The target was a T9SS type A sorting domain-containing protein from Candidatus Marinimicrobia.

Target sequence: MFKSWQFCRTHIPFLTTEKLPTPEQGIITGVRNELSEILPIAIKLSQNYPNPFNPATKIEFSLPKRSETSLIIYNVLGQEVKRLLDGDLAAGDYELFWDASRYSSGVYLYELRTEKYRFVRKMLLVK

Starting minibinder sequence: QRAFSRLPGIELIIRAPADTPELRRSVRRLFEQLKANHQEDGDPVYVRVYYRGPNGEREEVFAAR

Modelled complex:
Amino acid sequence: MFKSWQFCRTHIPFLTTEKLPTPEQGIITGVRNELSEILPIAIKLSQNYPNPFNPATKIEFSLPKRSETSLIIYNVLGQEVKRLLDGDLAAGDYELFWDASRYSSGVYLYELRTEKYRFVRKMLLVK
Amino acid sequence: QRAFSRLPGIELIIRAPADTPELRRSVRRLFEQLKANHQEDGDPVYVRVYYRGPNGEREEVFAAR
């Protein structure tokens, strides 16, 4: 469970953004956090909650721009067991509630995939 | 006893950054894709979207079984 290094360690919150070593270019995204705090600036897949779950859980994710996106559940054998979401999604924040009453207790993986990125996390259904 | 909340299914909540005709069409298209994708499984699908508009937040709800 690694989280301290991957996100915005409040890295210079007031004056500088994550300035690149290239001094002339500054920050390509340019602006401060006002836009990023209103809209997500990065794709994100959160750990489901609750976890373990019985039989319903929430999966949160964010899209910074419109993307062809899928959210797929796999069992531990890597077999697709449910395609929760598949389509062209607008930018925004998403909360997906899934009731897994039809499925057996066990470990499952959920994958958020876009054209350019893929994220996978693990969840535990305990009935 | 009513058991809607106990049925297998999917609820998607969307917080859209704006309220535009293009976004409304995109959400409606997404709902139709979700409905089609889950129809064979018999899972109910609910989509709730909150659009950030110039005069506040607007809600739209879609449901299918």
């Amino acid at each position: 469970m690694f989280k301290s290094w991957q996100f915005c360690r409040t890295h210079i919150p007031f004056l500088t953004t994550e300035k690149l070593p290239t001094p002339e270019q500054g920050i390509i995204t340019g602006v401060r956090n006002e836009l990023s705090e209103i809209l997500p600036i990065a794709i994100k897949l959160s750990q489901n909650y609750p976890n373990p779950f019985n039989p319903a859980t929430k999966i949160e994710f964010s899209l910074p721009k419109r993307s062809e996106t899928s959210l797929i559940i796999y069992n531990v054998l890597g077999q697709e067991v449910k395609r929760l979401l598949d389509g062209d999604l607008a930018a925004g924040d998403y909360e997906l509630f899934w009731d897994a009453s039809r499925y057996s207790s066990g470990v499952y993986l959920y994958e958020l995939r876009t054209e350019k990125y893929r994220f996978v996390r693990k969840m535990l259904l305990v009935k | 006893q009513r058991a809607f909340s106990r049925l297998p299914g999917i609820e998607l909540i969307i917080r859209a950054p704006a309220d535009t005709p293009e976004l409304r069409r995109s959400v409606r298209r997404l709902f139709e894709q979700l409905k089609a994708n889950h129809q064979e499984d018999g899972d109910p699908v609910y989509v709730r979207v909150y659009y950030r508009g110039p005069n506040g937040e607007r809600e739209e709800v879609f449901a299918a079984r």

Every structure and binding outcome here came from prediction, with nothing measured.

The first design made the mutations L7->R/L12->V in the starting binder, the initial reference. L7, in a loop, grazed target D99, while L12, on the first strand, rested against target L85, Y94 and L96. Against the reference, predicted binding was equivalent, and the pair was not kept. R7 still grazed D99, and V12 retained only L96. The binder shifted and made hydrogen bonds elsewhere, which may have offset the lost packing.

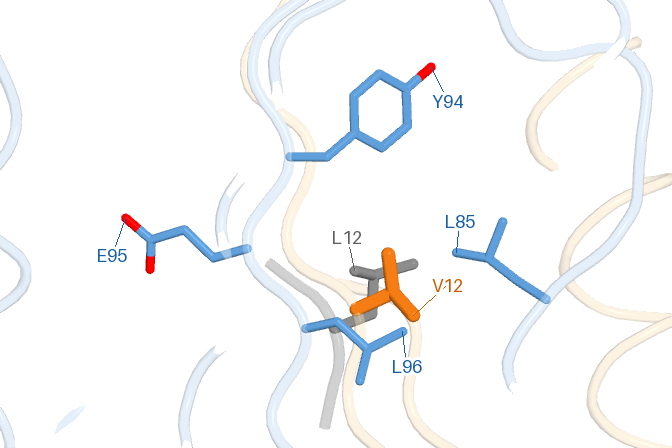
L12->V near target L85, Y94 and L96, with the old side chain gray, the new one orange and target residues blue. In every panel, a dashed line is a polar contact in that particular model; the text goes by what most predictions agree on, which may be fewer bonds.

D43->W replaced a loop aspartate that formed salt bridges with target K82 and R102. With this mutation, computed binding came out weaker than for the reference. The tryptophan lay against target D99 and R102, but the salt bridges were gone and binder P8, I10 and N37 lost contacts. Fitting a bulky ring here probably disturbed the surrounding interface.

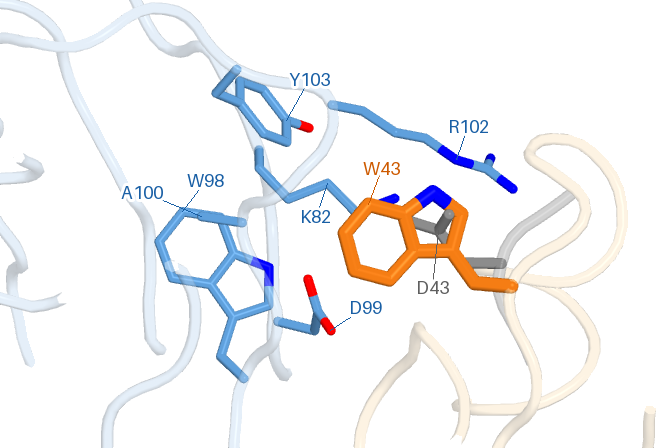
D43->W among target K82, D99 and R102.

L12->E put an acid in place of the strand leucine that met target L85, Y94 and L96. In its presence, predicted binding appeared greatly diminished. The binder could not be placed reliably, so no new contacts could be read. The likely cause was the cost of stripping water from a charge to bury it among hydrophobic side chains.

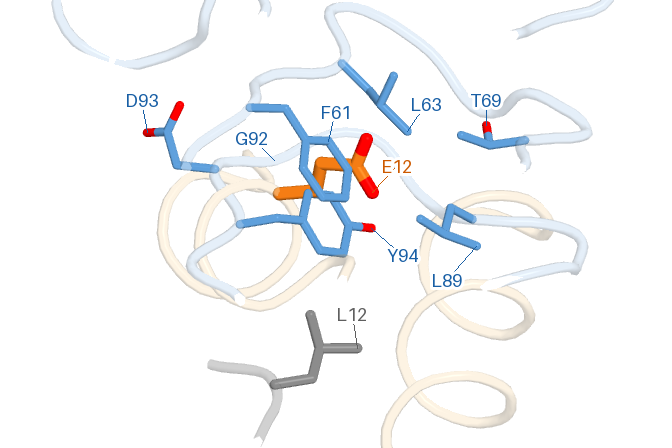
L12->E overlaid on the reference pose, near target F61, L89 and Y94.

Q33->R changed a glutamine on the second helix that only brushed target D86, G87 and D88. Placed in the reference, it shifted predicted binding favorably. The arginine lay along D86, formed a salt bridge with it and hydrogen-bonded to its backbone. A long, positive side chain apparently made use of an acid that glutamine had hardly engaged. This design became the reference.

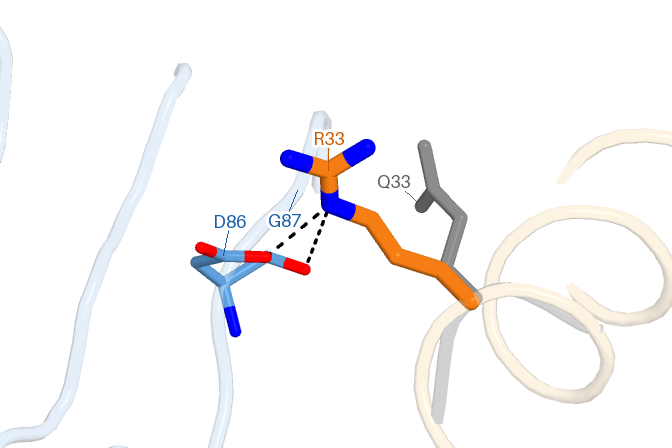
Q33->R beside target D86 and G87.

H38->F altered the same helix, where the histidine packed against target K82 and L84 and hydrogen-bonded to K82 and the L84 backbone. This binder was predicted to hold the target more loosely. Phenylalanine kept the packing and reached target W98, but its ring lacked the nitrogens for those hydrogen bonds, and binder D43 lost its salt bridge to K82. Extra nonpolar contact seemed a poor exchange.

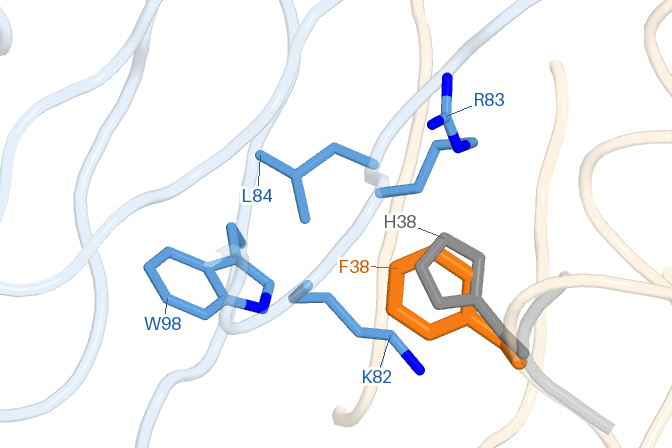
H38->F with target K82, L84 and W98.

A64->R lay on the third strand, where alanine had no lasting contact with the target. Computed binding was equivalent to that of the reference, which stayed in place. The arginine found no steady partner either, probably explaining why a charge that helped at position 33 added nothing here.

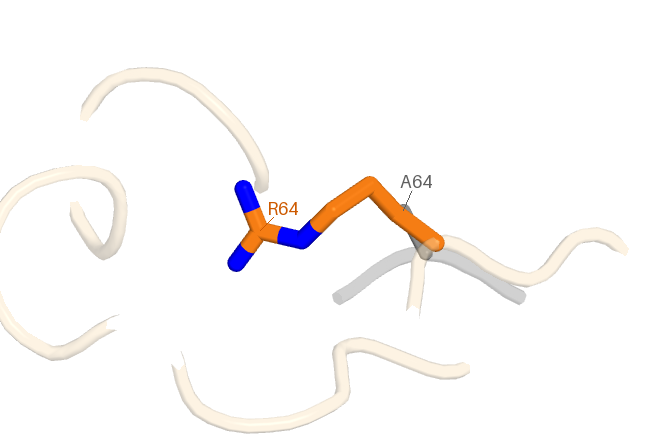
A64->R, with no target residue near enough to show.

S26->Q/F62->L changed a second-helix serine that skimmed target R66 and a third-strand phenylalanine without stable target contact. With both mutations, modelled binding came out about equal to the reference, and neither was kept. Q26 packed against target R66 and A90 and hydrogen-bonded to the A90 backbone, while L62 remained unengaged. The new contacts may only have repaid the cost of ordering a flexible, polar side chain.

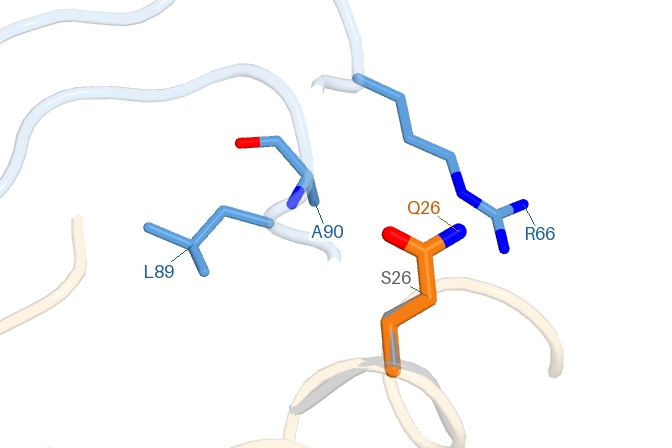
S26->Q near target R66, L89 and A90.

D43->L returned to the loop aspartate paired with target K82 and R102. In its presence, predicted binding appeared unaffected, and the aspartate was retained. Leucine gave up the salt bridges and leaned on target D99, while binder L12 and S26 gained contacts. Those bridges thus seemed replaceable, suggesting that tryptophan's earlier penalty involved its bulk as well as the missing charge.

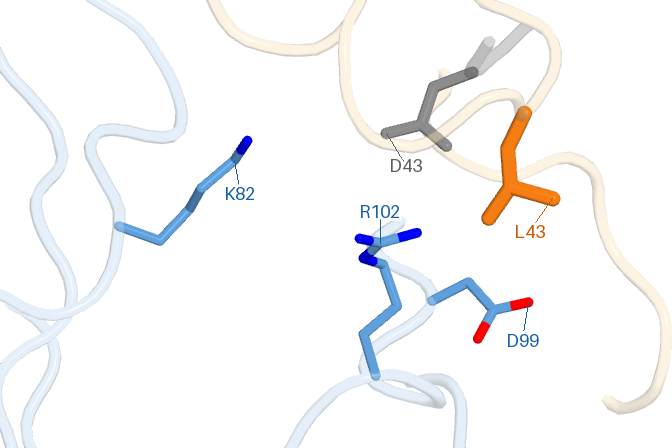
D43->L beside target K82, D99 and R102.

K35->H exchanged a second-helix lysine that made no persistent target contact. Introduced into the reference, it left computed binding where it was and was dropped. Histidine did not engage the target either, so even on this contacting helix the position seemed to matter little.

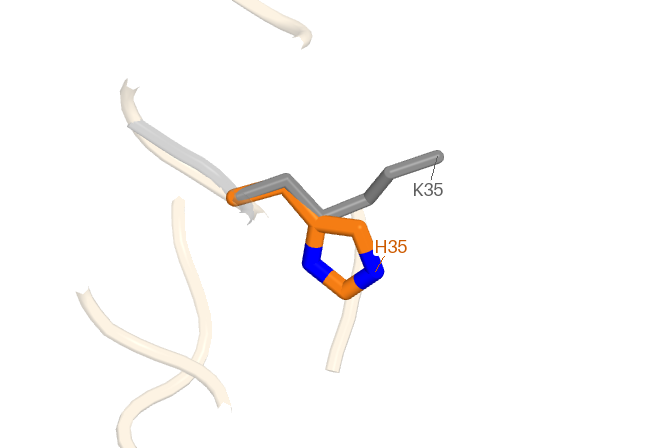
K35->H, with no target residue within drawing distance.

L7->R, now alone, replaced the loop leucine that grazed target D99. This binder was predicted to bind just like the reference and was not adopted. Arginine stayed in glancing contact, with no salt bridge. Mere proximity to an opposite charge was apparently not enough.

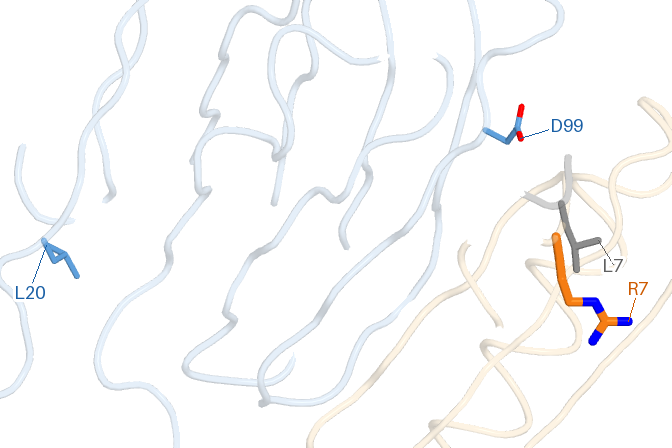
L7->R near target L20 and D99.

L12->M changed the strand leucine, which in this reference touched target Y94 and L96. Against the reference, predicted binding was far weaker. Methionine met target F61, L85 and Y94 but left L96, and binder L30 lost its contact with L85. Since the smaller valine had been tolerated, the longer, unbranched chain may have fitted badly, although the contacts did not fully explain so large a loss.

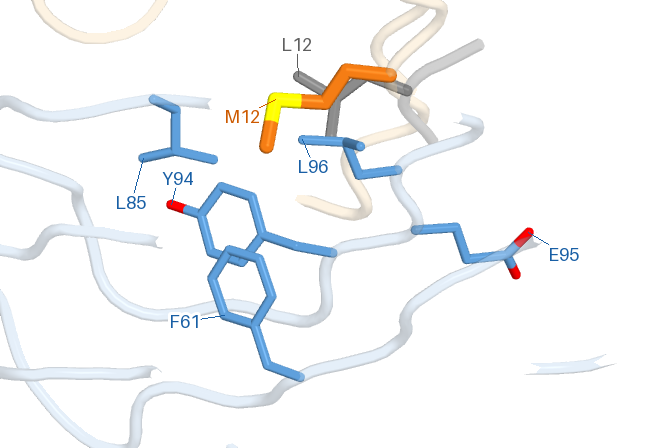
L12->M among target F61, L85, Y94 and L96.

H38->N/E60->Q replaced the histidine held against target K82 and L84, along with a third-strand glutamate that had no regular target partner. With this pair, computed binding came out much weaker than for the reference. N38 still hydrogen-bonded to K82 but lost the packing and the bond to the L84 backbone, while Q60 touched target L20. Asparagine was plausibly too small to do the ring's whole job, though the two effects could not be separated.

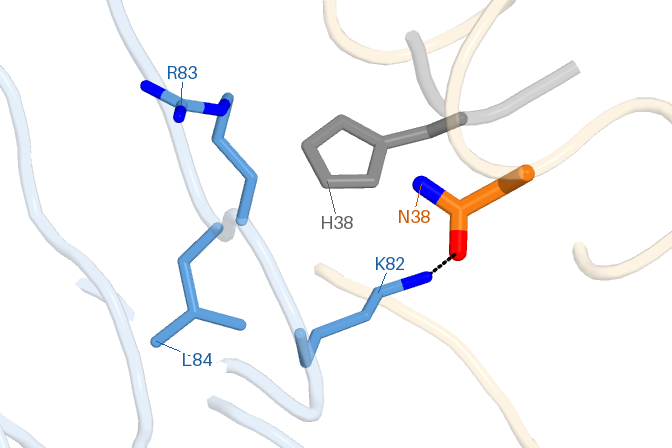
H38->N beside target K82, R83 and L84.

P17->W altered the loop after the first strand, where proline touched target L39 and A91. In its presence, predicted binding appeared enhanced. Tryptophan spread across target I41, A91, G92 and D93. Its broad ring probably covered surface that proline could not, helped by the easy approach past the small alanine and glycine. This design, carrying Q33->R/P17->W, became the reference.

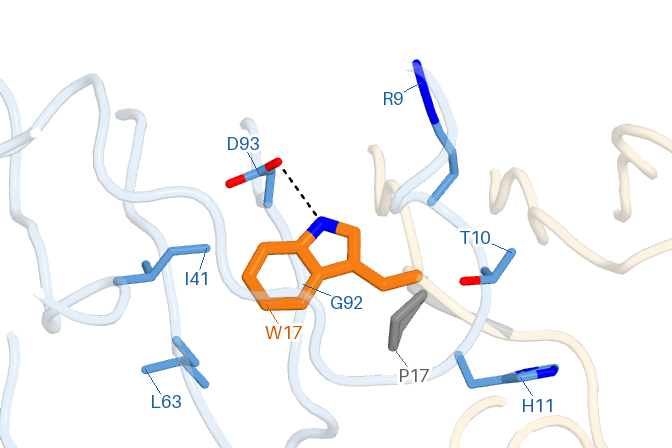
P17->W near target I41, G92 and D93.

E11->S shortened a first-strand residue that packed against target F97 and shared a backbone hydrogen bond with it. Placed in the reference, it left modelled binding unchanged, and the reference stood. Serine preserved both interactions, suggesting that backbone pairing mattered more here than glutamate's charge or length.

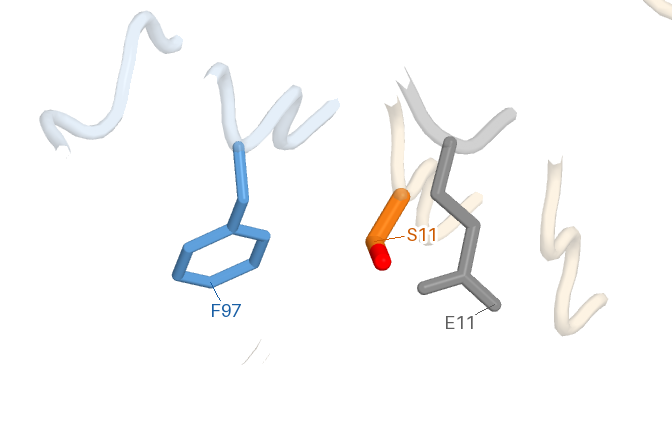
E11->S beside target F97.

H38->F was then made in the W17 background, where the histidine still packed and hydrogen-bonded at target K82 and L84. This binder was expected to bind more loosely than the reference. F38 kept only its packing against K82, and binder D41 and D43 lost their salt bridges to that lysine. The histidine may therefore have helped organize the polar groups around K82.

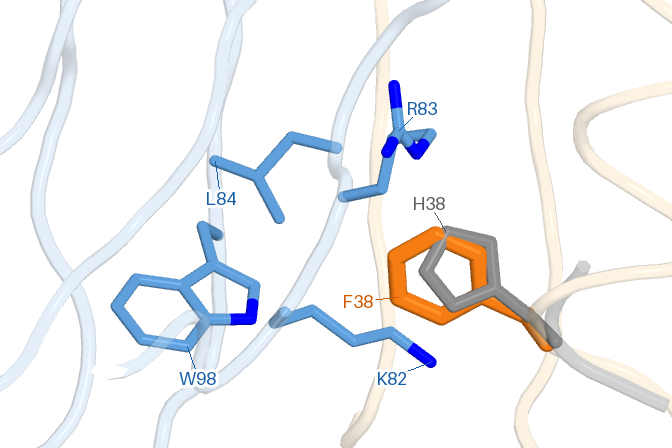
H38->F near target K82, R83, L84 and W98.

E11->S/Q39->L combined the strand mutation opposite target F97 with a change to a second-helix glutamine lacking steady target contact. Against the reference, predicted binding was stronger. S11 behaved as before and L39 made no lasting contact, but new hydrogen bonds joined binder N37 to target D86, binder H38 to the target R83 backbone, and the binder G42 backbone to target R102. Because E11->S alone had been neutral, the gain pointed to Q39->L or to the combination. Leucine favors helices and may have steadied this segment. Both mutations entered the reference.

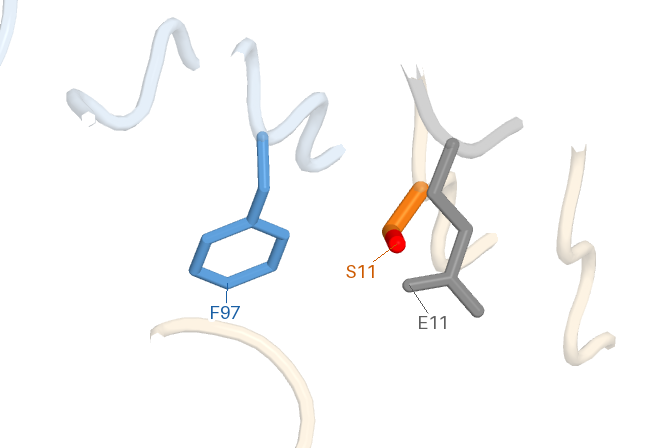
E11->S, from the paired mutations, against target F97.

H38->F/D43->E changed the histidine, now hydrogen-bonded to target K82 and the backbone of R83 and L84, and the aspartate bridging to target K82 and R102. With these mutations, computed binding came out weaker than for the reference. F38 packed without hydrogen bonds, and E43 kept the K82 salt bridge but merely rested against R102. The earlier single mutations made F38 the likelier cause, without clearing E43.

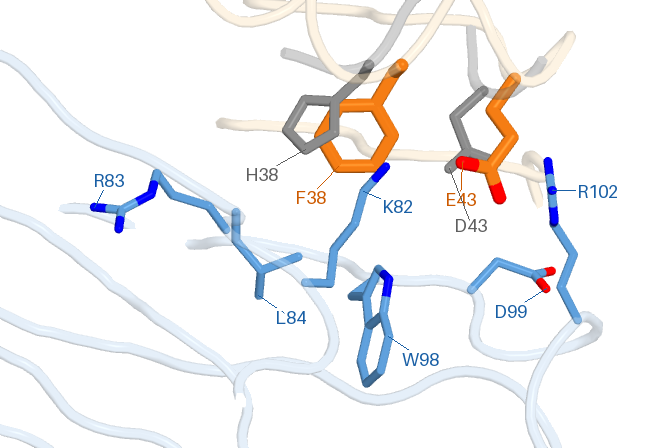
H38->F/D43->E among target K82, R83, L84 and R102.

H38->F/V49->A replaced the same histidine at target K82, R83 and L84 and trimmed a second-strand valine with no stable target contact. In their presence, predicted binding appeared diminished. F38 lay against K82 and L84, A49 stayed unengaged, and binder N37 lost its bond to target D86. The missing hydrogen bonds again offered an explanation, while any effect of A49 on the fold remained unknown.

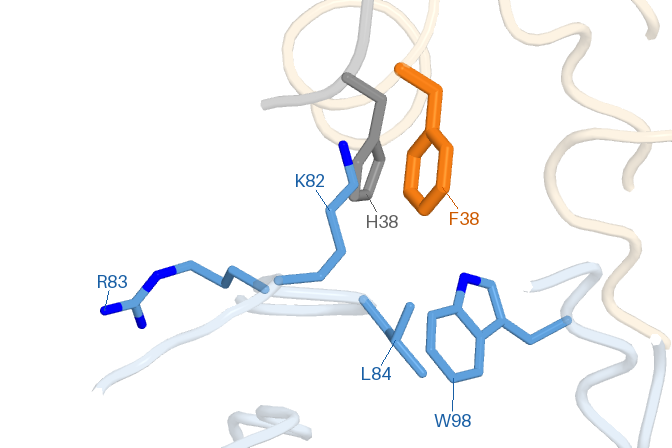
H38->F, from the design with V49->A, beside target K82, R83 and L84.

L7->E/H38->F changed the loop leucine that skimmed target D99 and the histidine bonded to target K82, R83 and L84. This binder was predicted to hold the target less tightly than the reference. E7 remained at the fringe of D99, and F38 packed against K82 and L84 with no hydrogen bonds. Every design containing F38 had lost ground, making it the probable cause here too.

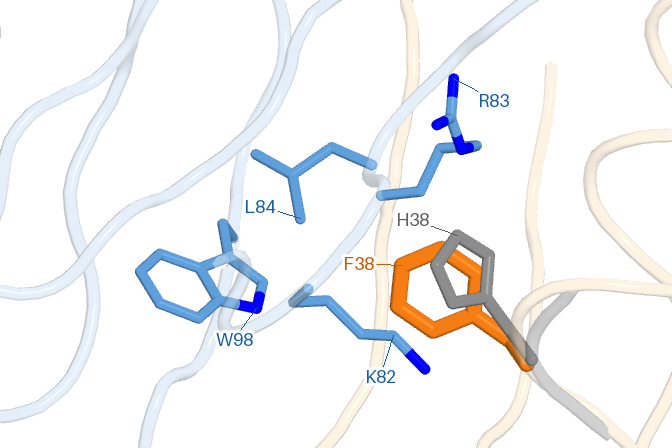
H38->F, from the design with L7->E, beside target K82, R83 and L84.

The best design overall carried E11->S/P17->W/Q33->R/Q39->L. It was predicted to bind far better than the starting binder, with a confidently modelled interface.

Final sequence: QRAFSRLPGISLIIRAWADTPELRRSVRRLFERLKANHLEDGDPVYVRVYYRGPNGEREEVFAAR

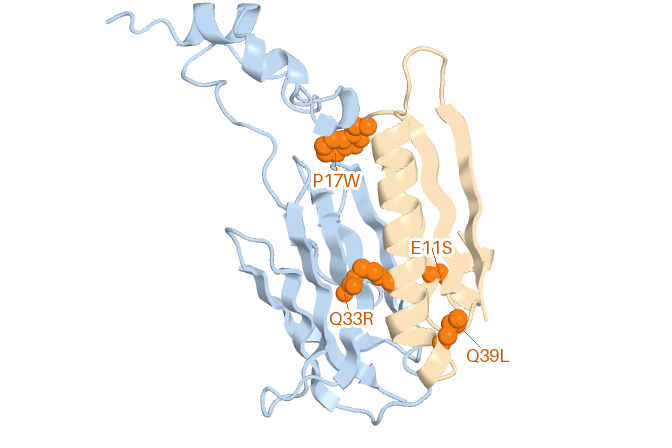
The final complex, with the target pale blue, the binder pale orange and side chains that differ from the start as orange spheres.

The predictions favored a binder that paired its backbone with the target's strand, through binder G9, S11, I13 and R15 opposite target D99, F97, E95 and D93. Hydrophobic packing accompanied this pairing, with binder I10, L12 and I14 over target Y94, L96 and W98, and binder L30 and L34 against target L89 and L85. Position 12 suited a compact, branched, nonpolar side chain, whereas position 11 accepted serine or glutamate.

They also favored a broad aromatic ring at binder position 17 over target A91 to D93, arginine at 33 facing target D86, and histidine at 38, which could both pack and hydrogen-bond along target K82 to L84. Leucine at 39, tested only alongside S11, appeared to help indirectly. Changes at the peripheral binder positions 7, 35 and 64 brought no predicted gain. The choices to avoid, by these predictions, were glutamate or methionine at 12, tryptophan at 43, and replacements for H38 that supplied only packing or only a hydrogen bond.